# A nanobody against an anti-sigma F factor antagonist

This site poses a problem of mixed chemistry: hydrophobic side chains on two helices and a neighbouring strand lie among several acidic ones. A binder must cover the greasy surface without stripping water from charged groups and leaving them unpartnered. The target is the anti-sigma F factor antagonist of Anaeromonas, possibly one domain of it. Every structure and binding outcome here comes from computation rather than experiment.

Target sequence: MKFNNQKNTLFVDLNGELDHHNAQKIREKIDSHINENGYKNISLNLQGLNFMDSSGIGLIMGRYKLVNELGGTVFLTNVNPRVAKILDMSGIHKLVDVYDSEEEVLQHL

Starting nanobody: DVQLQASGGGSVQAGGSLRLSCVASQNLSPSWKVGWYRQVPGSQRERVALISGGRITYAGSVEGRFTISRDNAKNSIYLQMNNLKPEDSAVYYCRAQLFISYWGQGTQVTVSS

Predicted complex (target, then binder):
């Protein structure tokens, strides 16, 4: 899992699986970076994800709530068809903003 | 999967107009981002116009000449192109995205001087 920042936005590369076994650990790492630096937005790169379940939805929604209080949002990028189905069923597109790539997120910011 | 069928391209003299249409195989709710892109051989595909969250943006080179619109009842996206110039010649692609981007097959626009 890699972190970068630009334009008051924390960019996170997620890899492997985002499920009930590791969601808390992933959340804690993201929150540590936010607590130390105070970002307005979070961008999650999903390219490296092989699997996601409802724990992953909860992680994303929780991060949305956190940054939304600061007037920011959560971006998702590089969504694959498998992950897209789970995201679609959750209705999360009503909360987060989706782009194909981090380049498109930067153009939006 | 969403299928997009682009049409309306053709040959036109400089100063002319064309209207591009793109029909989706399913309903595109307002949450979908929709747009038009163009590509000249040997170059990267570039954004021409985008509708996202009620906001419309245009490439600077087409602003004031092109108008993007959508008709949700017909699952359609349109690009009205006025005052066409030879440099507008390209293959035009429609794009629709909720989580994954879907692309039309392209429609050729050729503007002769």
């Amino acid at each position: 899992m890699k972190f970068n920042n630009q334009k008051n936005t924390l960019f996170v590369d997620l890899n492997g699986e985002l499920d009930h076994h590791n969601a808390q650990k992933i959340r804690e790492k993201i929150d540590s970076h936010i607590n130390e630096n105070g970002y307005k937005n979070i961008s999650l790169n999903l390219q490296g994800l092989n699997f996601m379940d409802s724990s992953g939805i909860g992680l994303i929604m929780g991060r949305y709530k956190l940054v939304n209080e600061l007037g920011g949002t959560v971006f998702l990028t590089n969504v694959n068809p498998r992950v897209a189905k789970i995201l679609d069923m959750s209705g999360i597109h009503k909360l987060v903003d989706v782009y194909d790539s981090e380049e498109e997120v930067l153009q939006h910011l | 999967d969403v299928q997009l069928q682009a049409s309306g391209g053709g040959s036109v003299q400089a100063g002319g107009s064309l209207r591009l249409s793109c029909v989706a195989s399913q309903n595109l709710s307002p949450s979908w981002k929709v747009g038009w892109y163009r590509q000249v051989p040997g170059s990267q595909r570039e954004r021409v116009a985008l509708i996202s969250g009620g906001r419309i943006t245009y490439a600077g080179s087409v602003e004031g000449r092109f108008t993007i619109s959508r008709d949700n009842a017909k699952n359609s996206i349109y690009l009205q192109m006025n005052n066409l110039k030879p440099e507008d010649s390209a293959v035009y692609y429609c794009r629709a995205q909720l989580f994954i981007s879907y692309w039309g097959q392209g429609t050729q626009v050729t503007v002769s001087s």

Numbering runs sequentially along each chain, with no antibody scheme. At the start, the binder's CDR3 loop sets F99 among the target's hydrophobic residues, flanked by L98 and I100, while its R95, Q97 and S101 engage target D100. From CDR1, K33 reaches the target strand around D97. Each step mutates the parent sequence, meaning the best design so far, and is judged against it.

## CDR1 beside the target's H93

S31D is worth a look because it improves predicted binding. The CDR1 serine only grazes target H93, whereas the aspartate rests against it, hydrogen-bonds to it and forms a salt bridge with target K94. A carboxylate plausibly suits this pair of hydrogen-bond donors. S31D joins the parent sequence.

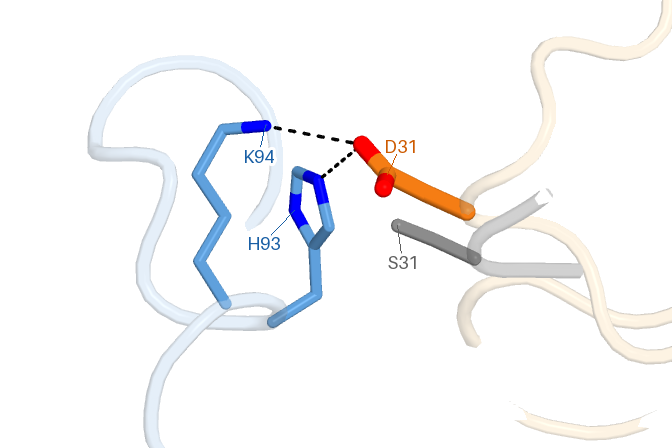
S31D beside target H93 and K94, with the old side chain gray, the new one orange and target residues blue. Dashes in these pictures mark polar contacts in a single prediction; a bond that most other predictions lack is treated as absent in the text.

## CDR3 across the helices and strand

From what the model says, L98H+I100L likely diminishes binding. The histidine keeps the leucine's contact with target H93 and adds hydrogen bonds to it and to target D88. Binder L100 adds target N80 to its contacts with P81 and A84, while binder F99 loses target V79. The extra contacts bring no benefit, and neither mutation can be singled out.

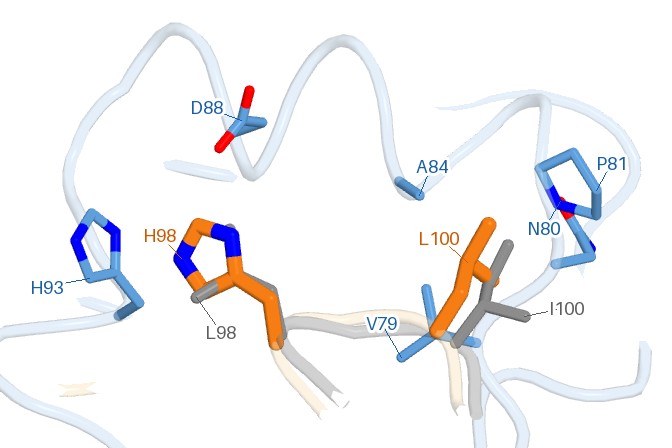
L98H+I100L near target N80, P81, A84, D88 and H93.

With R95V+S101P, binding drops sharply, per the model, which can no longer place the binder reliably. In the parent, R95 forms salt bridges with target D100 and E104, and S101 hydrogen-bonds to D100. Neither valine nor proline can supply those bonds, which may explain the loss.

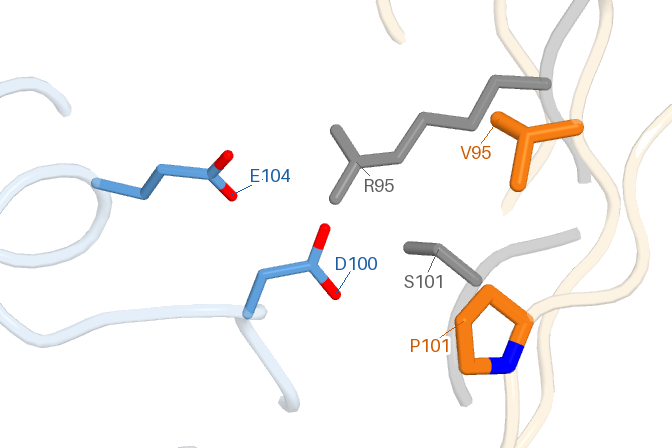
R95V+S101P near target D100 and E104.

Predicted affinity following F99W+S101G turns out lower. The tryptophan keeps most of the phenylalanine's contacts, trading target V79 for V96, while the glycine gives up the hydrogen bond to target D100. Binder K33 gains a salt bridge with target D97, but R95 loses its bridge with E104. Either mutation could be responsible.

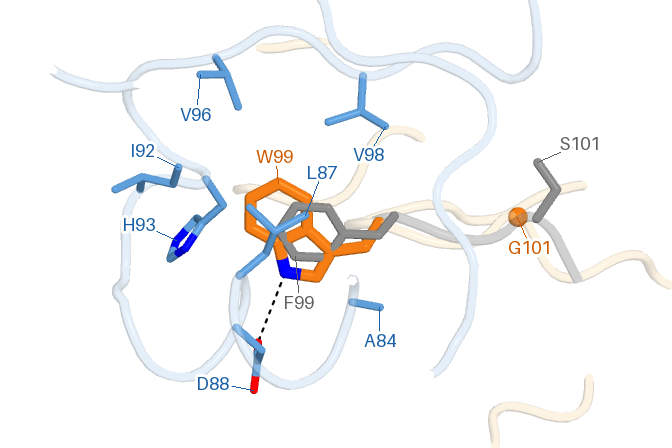
F99W+S101G with target A84, L87, D88, I92, H93, V96 and V98.

Introduce L98H alone and you get a steep decline in predicted binding. The histidine lies against target H93, as the leucine does, but makes no hydrogen bond, and binder F99 again loses target V79. A polar ring left without a partner may be costly, though the contacts hardly explain so large a fall.

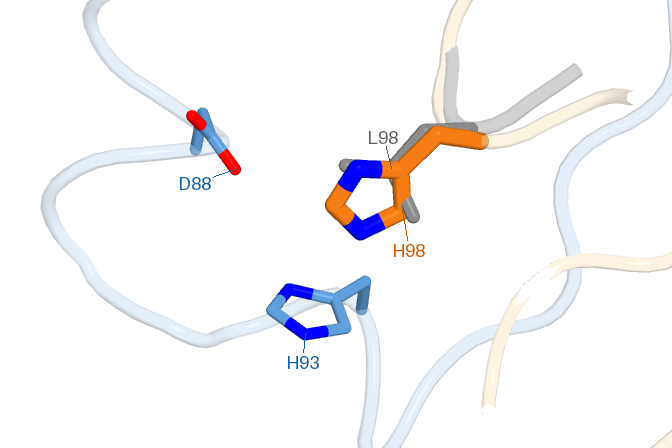
L98H beside target D88 and H93.

F99G severely impairs predicted binding and leaves the binder's placement uncertain. The phenylalanine sits among target V79, A84, L87, D88, I92, H93 and V98, bridging helices and strand. Glycine has no side chain, so it presumably leaves this largely hydrophobic pocket empty and also loosens the loop.

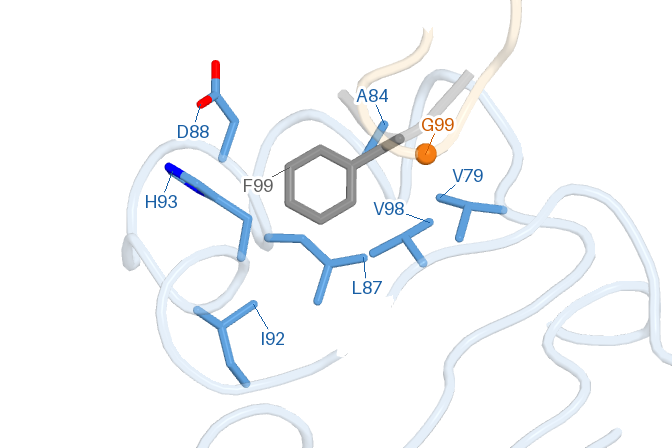
F99G laid onto the earlier design's pose, with target V79, A84, L87, D88, I92, H93 and V98.

## The strand edge and the pocket's rim

According to the model, K33R likely weakens binding greatly, and no dependable docking emerges. The CDR1 lysine hydrogen-bonds to the backbone of target V98. Arginine keeps the charge but ends in a broad, flat group, which suggests that reach and shape matter at this strand edge.

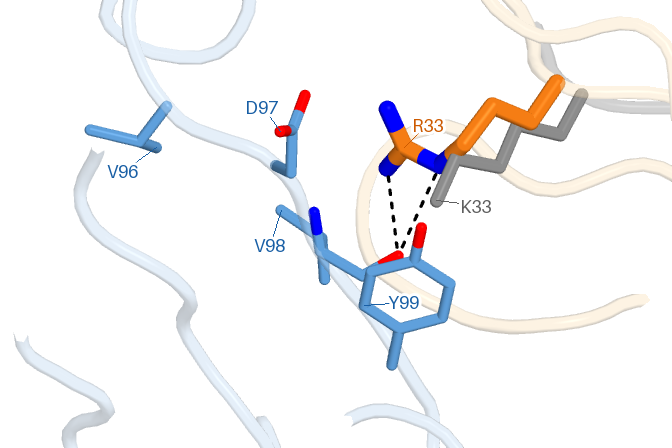
K33R beside target V96, D97, V98 and Y99.

With I100M, binding holds steady, per the model. The isoleucine touches target P81 and A84, the methionine shifts to N80 and P81, and binder F99 loses target I92. This rim position seems to accept another hydrophobic shape, but with no gain the parent sequence stays.

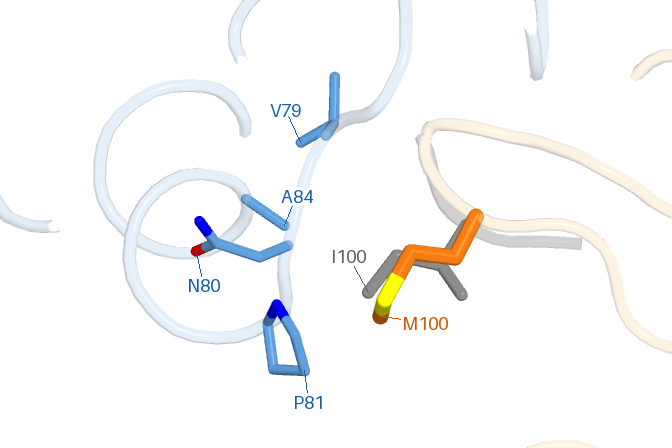
I100M near target V79, N80, P81 and A84.

Predicted affinity following Q97L+L98H turns out higher. Binder position 97 gives up its hydrogen bond to target D100 and only brushes V98, Y99 and D100, while H98 stays against target H93 and hydrogen-bonds to D88. Binder K33 gains a salt bridge with target D97 and contact with Y99, although D31 fits less closely against H93 and F99 loses V79. Since L98H alone scores as a loss, the leucine may let the loop settle where histidine is useful. Q97L is not tested alone, and both mutations enter the parent sequence.

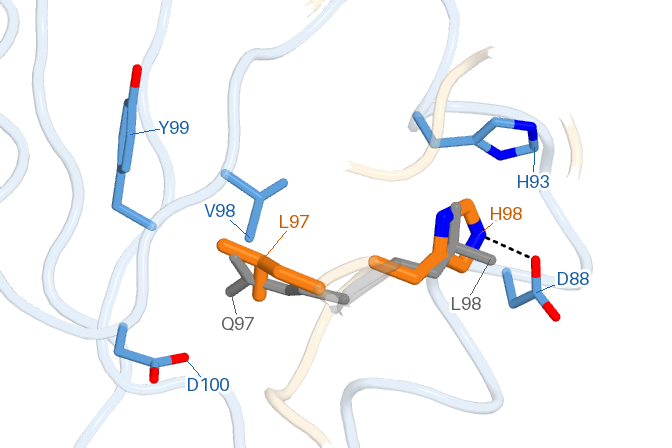
Q97L+L98H with target D88, H93, V98, Y99 and D100.

Introduce S101R and you get a large decline in predicted binding. The serine's hydrogen bond to target D100 becomes a salt bridge with closer contact, and binder L97 gains target Y99. These apparent gains do not explain the result, though a second arginine may crowd an aspartate already served by binder R95.

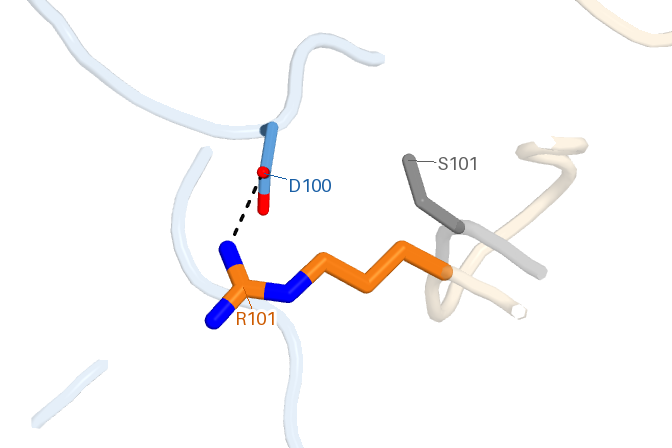
S101R beside target D100.

## The pocket and the contacts around it

F99W is worth a look because it greatly improves predicted binding. The tryptophan keeps all the phenylalanine's current contacts, reaches target V96 and hydrogen-bonds to target D88, a bond that binder H98 gives up. The H98 backbone now bonds to target H93, D31 closes on H93 again, and L97 settles against target V98. The indole apparently suits a greasy pocket with an acidic rim, offering both a larger ring and an NH donor. Unlike the earlier tryptophan variant, this one has L97, H98 and S101, so context seems to matter. F99W joins the parent sequence.

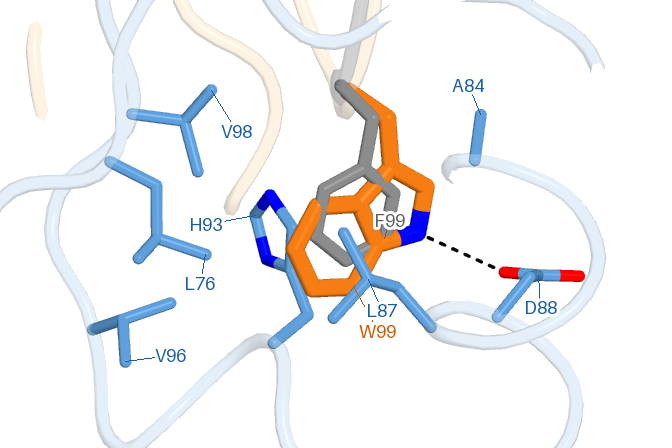
F99W among target L76, A84, L87, D88, H93, V96 and V98.

From what the model says, K33N likely diminishes binding severely. The lysine forms a salt bridge with target D97, bonds to the V98 backbone and lies along Y99. The short, neutral asparagine merely skims V98, and binder D31 loosens against H93. Taken with K33R, this suggests a need for lysine's particular combination of length, charge and slimness.

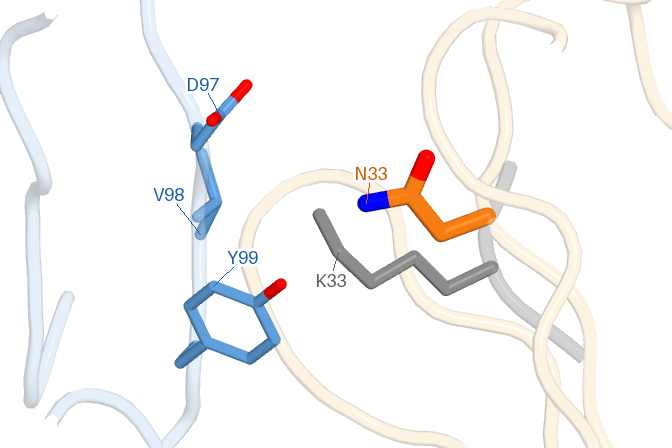
K33N beside target D97, V98 and Y99.

With R95N+W99F, binding drops sharply, per the model. The asparagine loses both salt bridges and scarcely reaches target D100, while the phenylalanine loses target V96 and the bond to D88. Binder H98 returns to D88 but loses its backbone bond to H93, and framework residue R47 picks up target E104. Undoing F99W is already expected to be costly, so the share due to R95N is unclear.

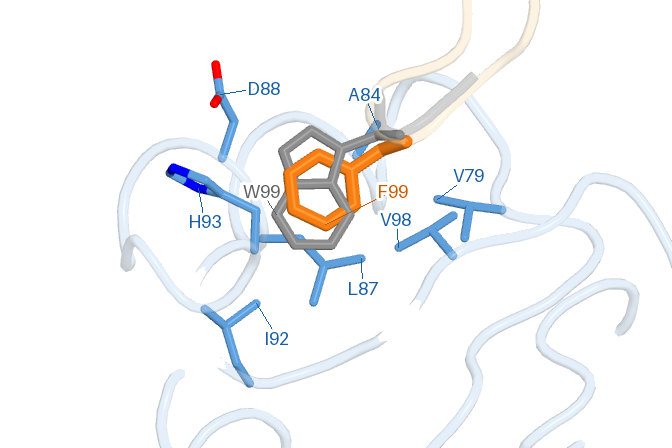
The W99F mutation with target V79, A84, L87, D88, I92, H93 and V98.

Predicted affinity following W99L turns out much lower. Leucine still touches target A84, L87, D88 and H93, but loses I92, V96, V98 and the hydrogen bond. Binder D31 and L97 also lose their holds on H93 and V98, respectively. Hydrophobicity alone seems insufficient when the side chain cannot span the pocket.

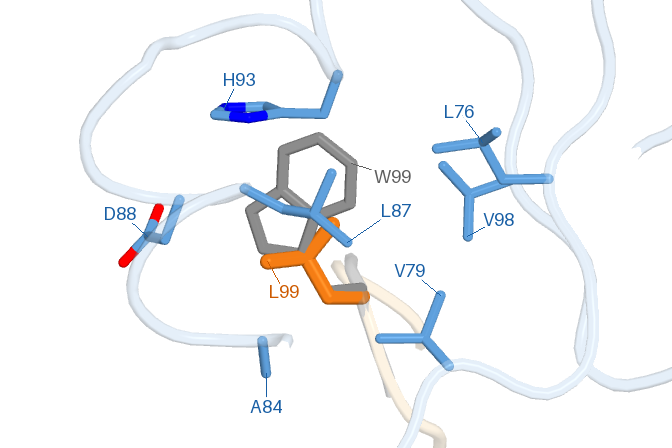
W99L among target L76, V79, A84, L87, D88, H93 and V98.

## The acidic patch and its neighbours

Introduce R95E+S101M and you get a decline in predicted binding. The glutamate makes no lasting contact where arginine bridges target D100 and E104, and the methionine leans on D100 without the serine's hydrogen bond. Charge repulsion is a plausible cause, perhaps softened by a new bridge from binder R47 to E104, but the two mutations cannot be separated.

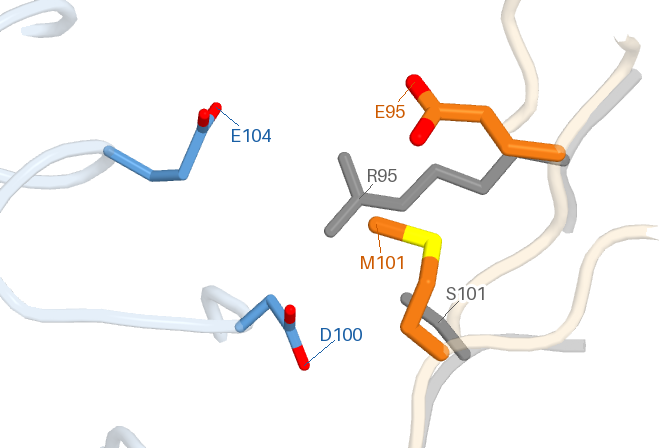
R95E+S101M near target D100 and E104.

I100Y does not appreciably move predicted binding. In this parent the isoleucine touches target V79, whereas the tyrosine spreads over N80, P81 and A84. Binder W99 picks up V79, and the S101 backbone bonds to target D100. As with methionine, rearranging the rim earns no advantage, so the isoleucine stays.

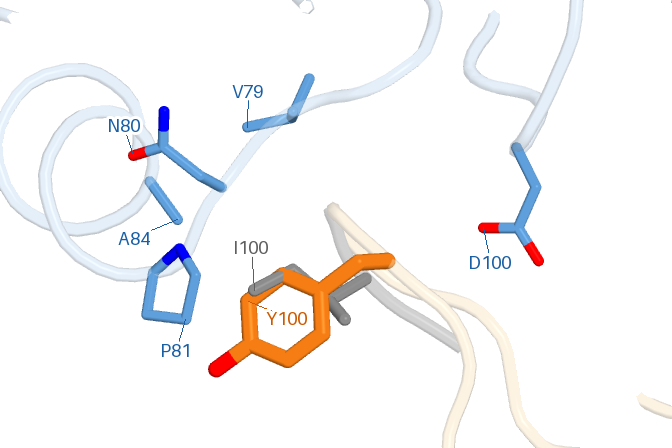
I100Y near target V79, N80, P81, A84 and D100.

According to the model, L97F likely weakens binding greatly. The leucine rests on target V98, but the phenylalanine only brushes V98 and Y99. Binder D31 loosens against target H93, and H98 loses its backbone bond there. The rigid ring may fit the strand poorly and displace its neighbours.

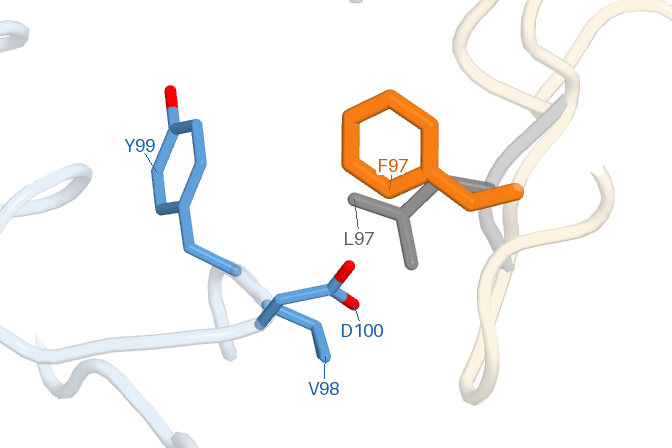
L97F beside target V98, Y99 and D100.

With S101N, binding falls steeply, per the model. The asparagine keeps a hydrogen bond to target D100 and presses closer, while binder L97 gains target Y99 and I100 gains N80. Binder R95, however, loses its salt bridge with D100. The amide may compete for that aspartate, though this alone need not explain so large a loss.

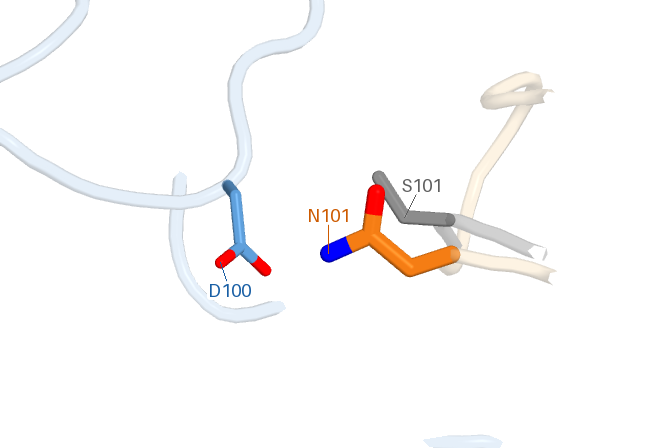
S101N beside target D100.

Predicted affinity following S101P turns out essentially unchanged. Proline touches target D100 without a hydrogen bond. Binder R95 again loses D100 and L97 shifts from target V98 to Y99, but R47 gains a bridge with E104, which may compensate. The serine's bond therefore looks dispensable, and the earlier R95V+S101P loss may owe more to the valine, although that parent differs. The parent sequence keeps S101.

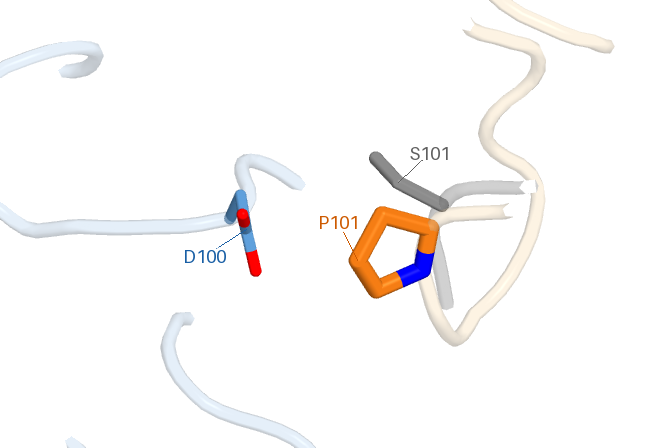
S101P beside target D100.

## What this target wants from a binder

The best design carries S31D+Q97L+L98H+F99W. It is predicted to bind far better than the starting nanobody, with a confidently modelled interface.

Final nanobody: DVQLQASGGGSVQAGGSLRLSCVASQNLSPDWKVGWYRQVPGSQRERVALISGGRITYAGSVEGRFTISRDNAKNSIYLQMNNLKPEDSAVYYCRALHWISYWGQGTQVTVSS

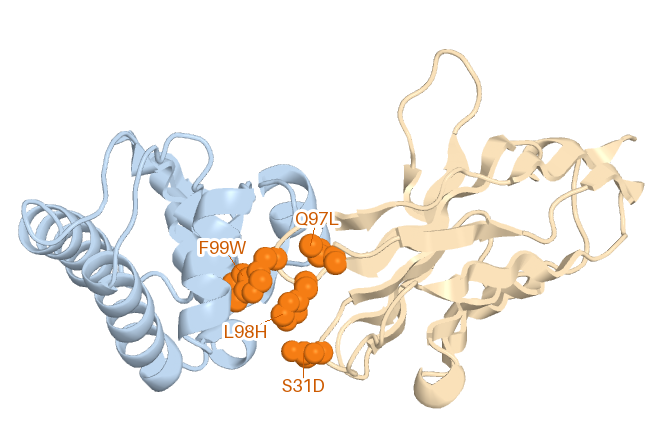
The final complex, with the target pale blue, the binder pale orange and side chains that differ from the start as orange spheres.

The predictions favor a large aromatic side chain at binder position 99, spanning the pocket around target L87, I92, V96 and V98. Tryptophan, which also bonds to target D88, does best when accompanied by L97 against the strand and H98 beside target H93. In CDR1 they favor aspartate at 31, also facing H93, and lysine at 33 for target D97 and the V98 backbone. Arginine at binder position 95 suits target D100 and E104, although it is only ever replaced alongside another mutation.

Binder position 100 tolerates isoleucine, methionine or tyrosine, while 101 does best with a compact serine or proline. The predictions argue against shrinking residue 99, replacing K33 even with arginine, putting phenylalanine at 97, introducing H98 without L97, and placing arginine or asparagine at 101. An added contact is no guarantee of better predicted binding, so judge each side chain together with what happens to its neighbours.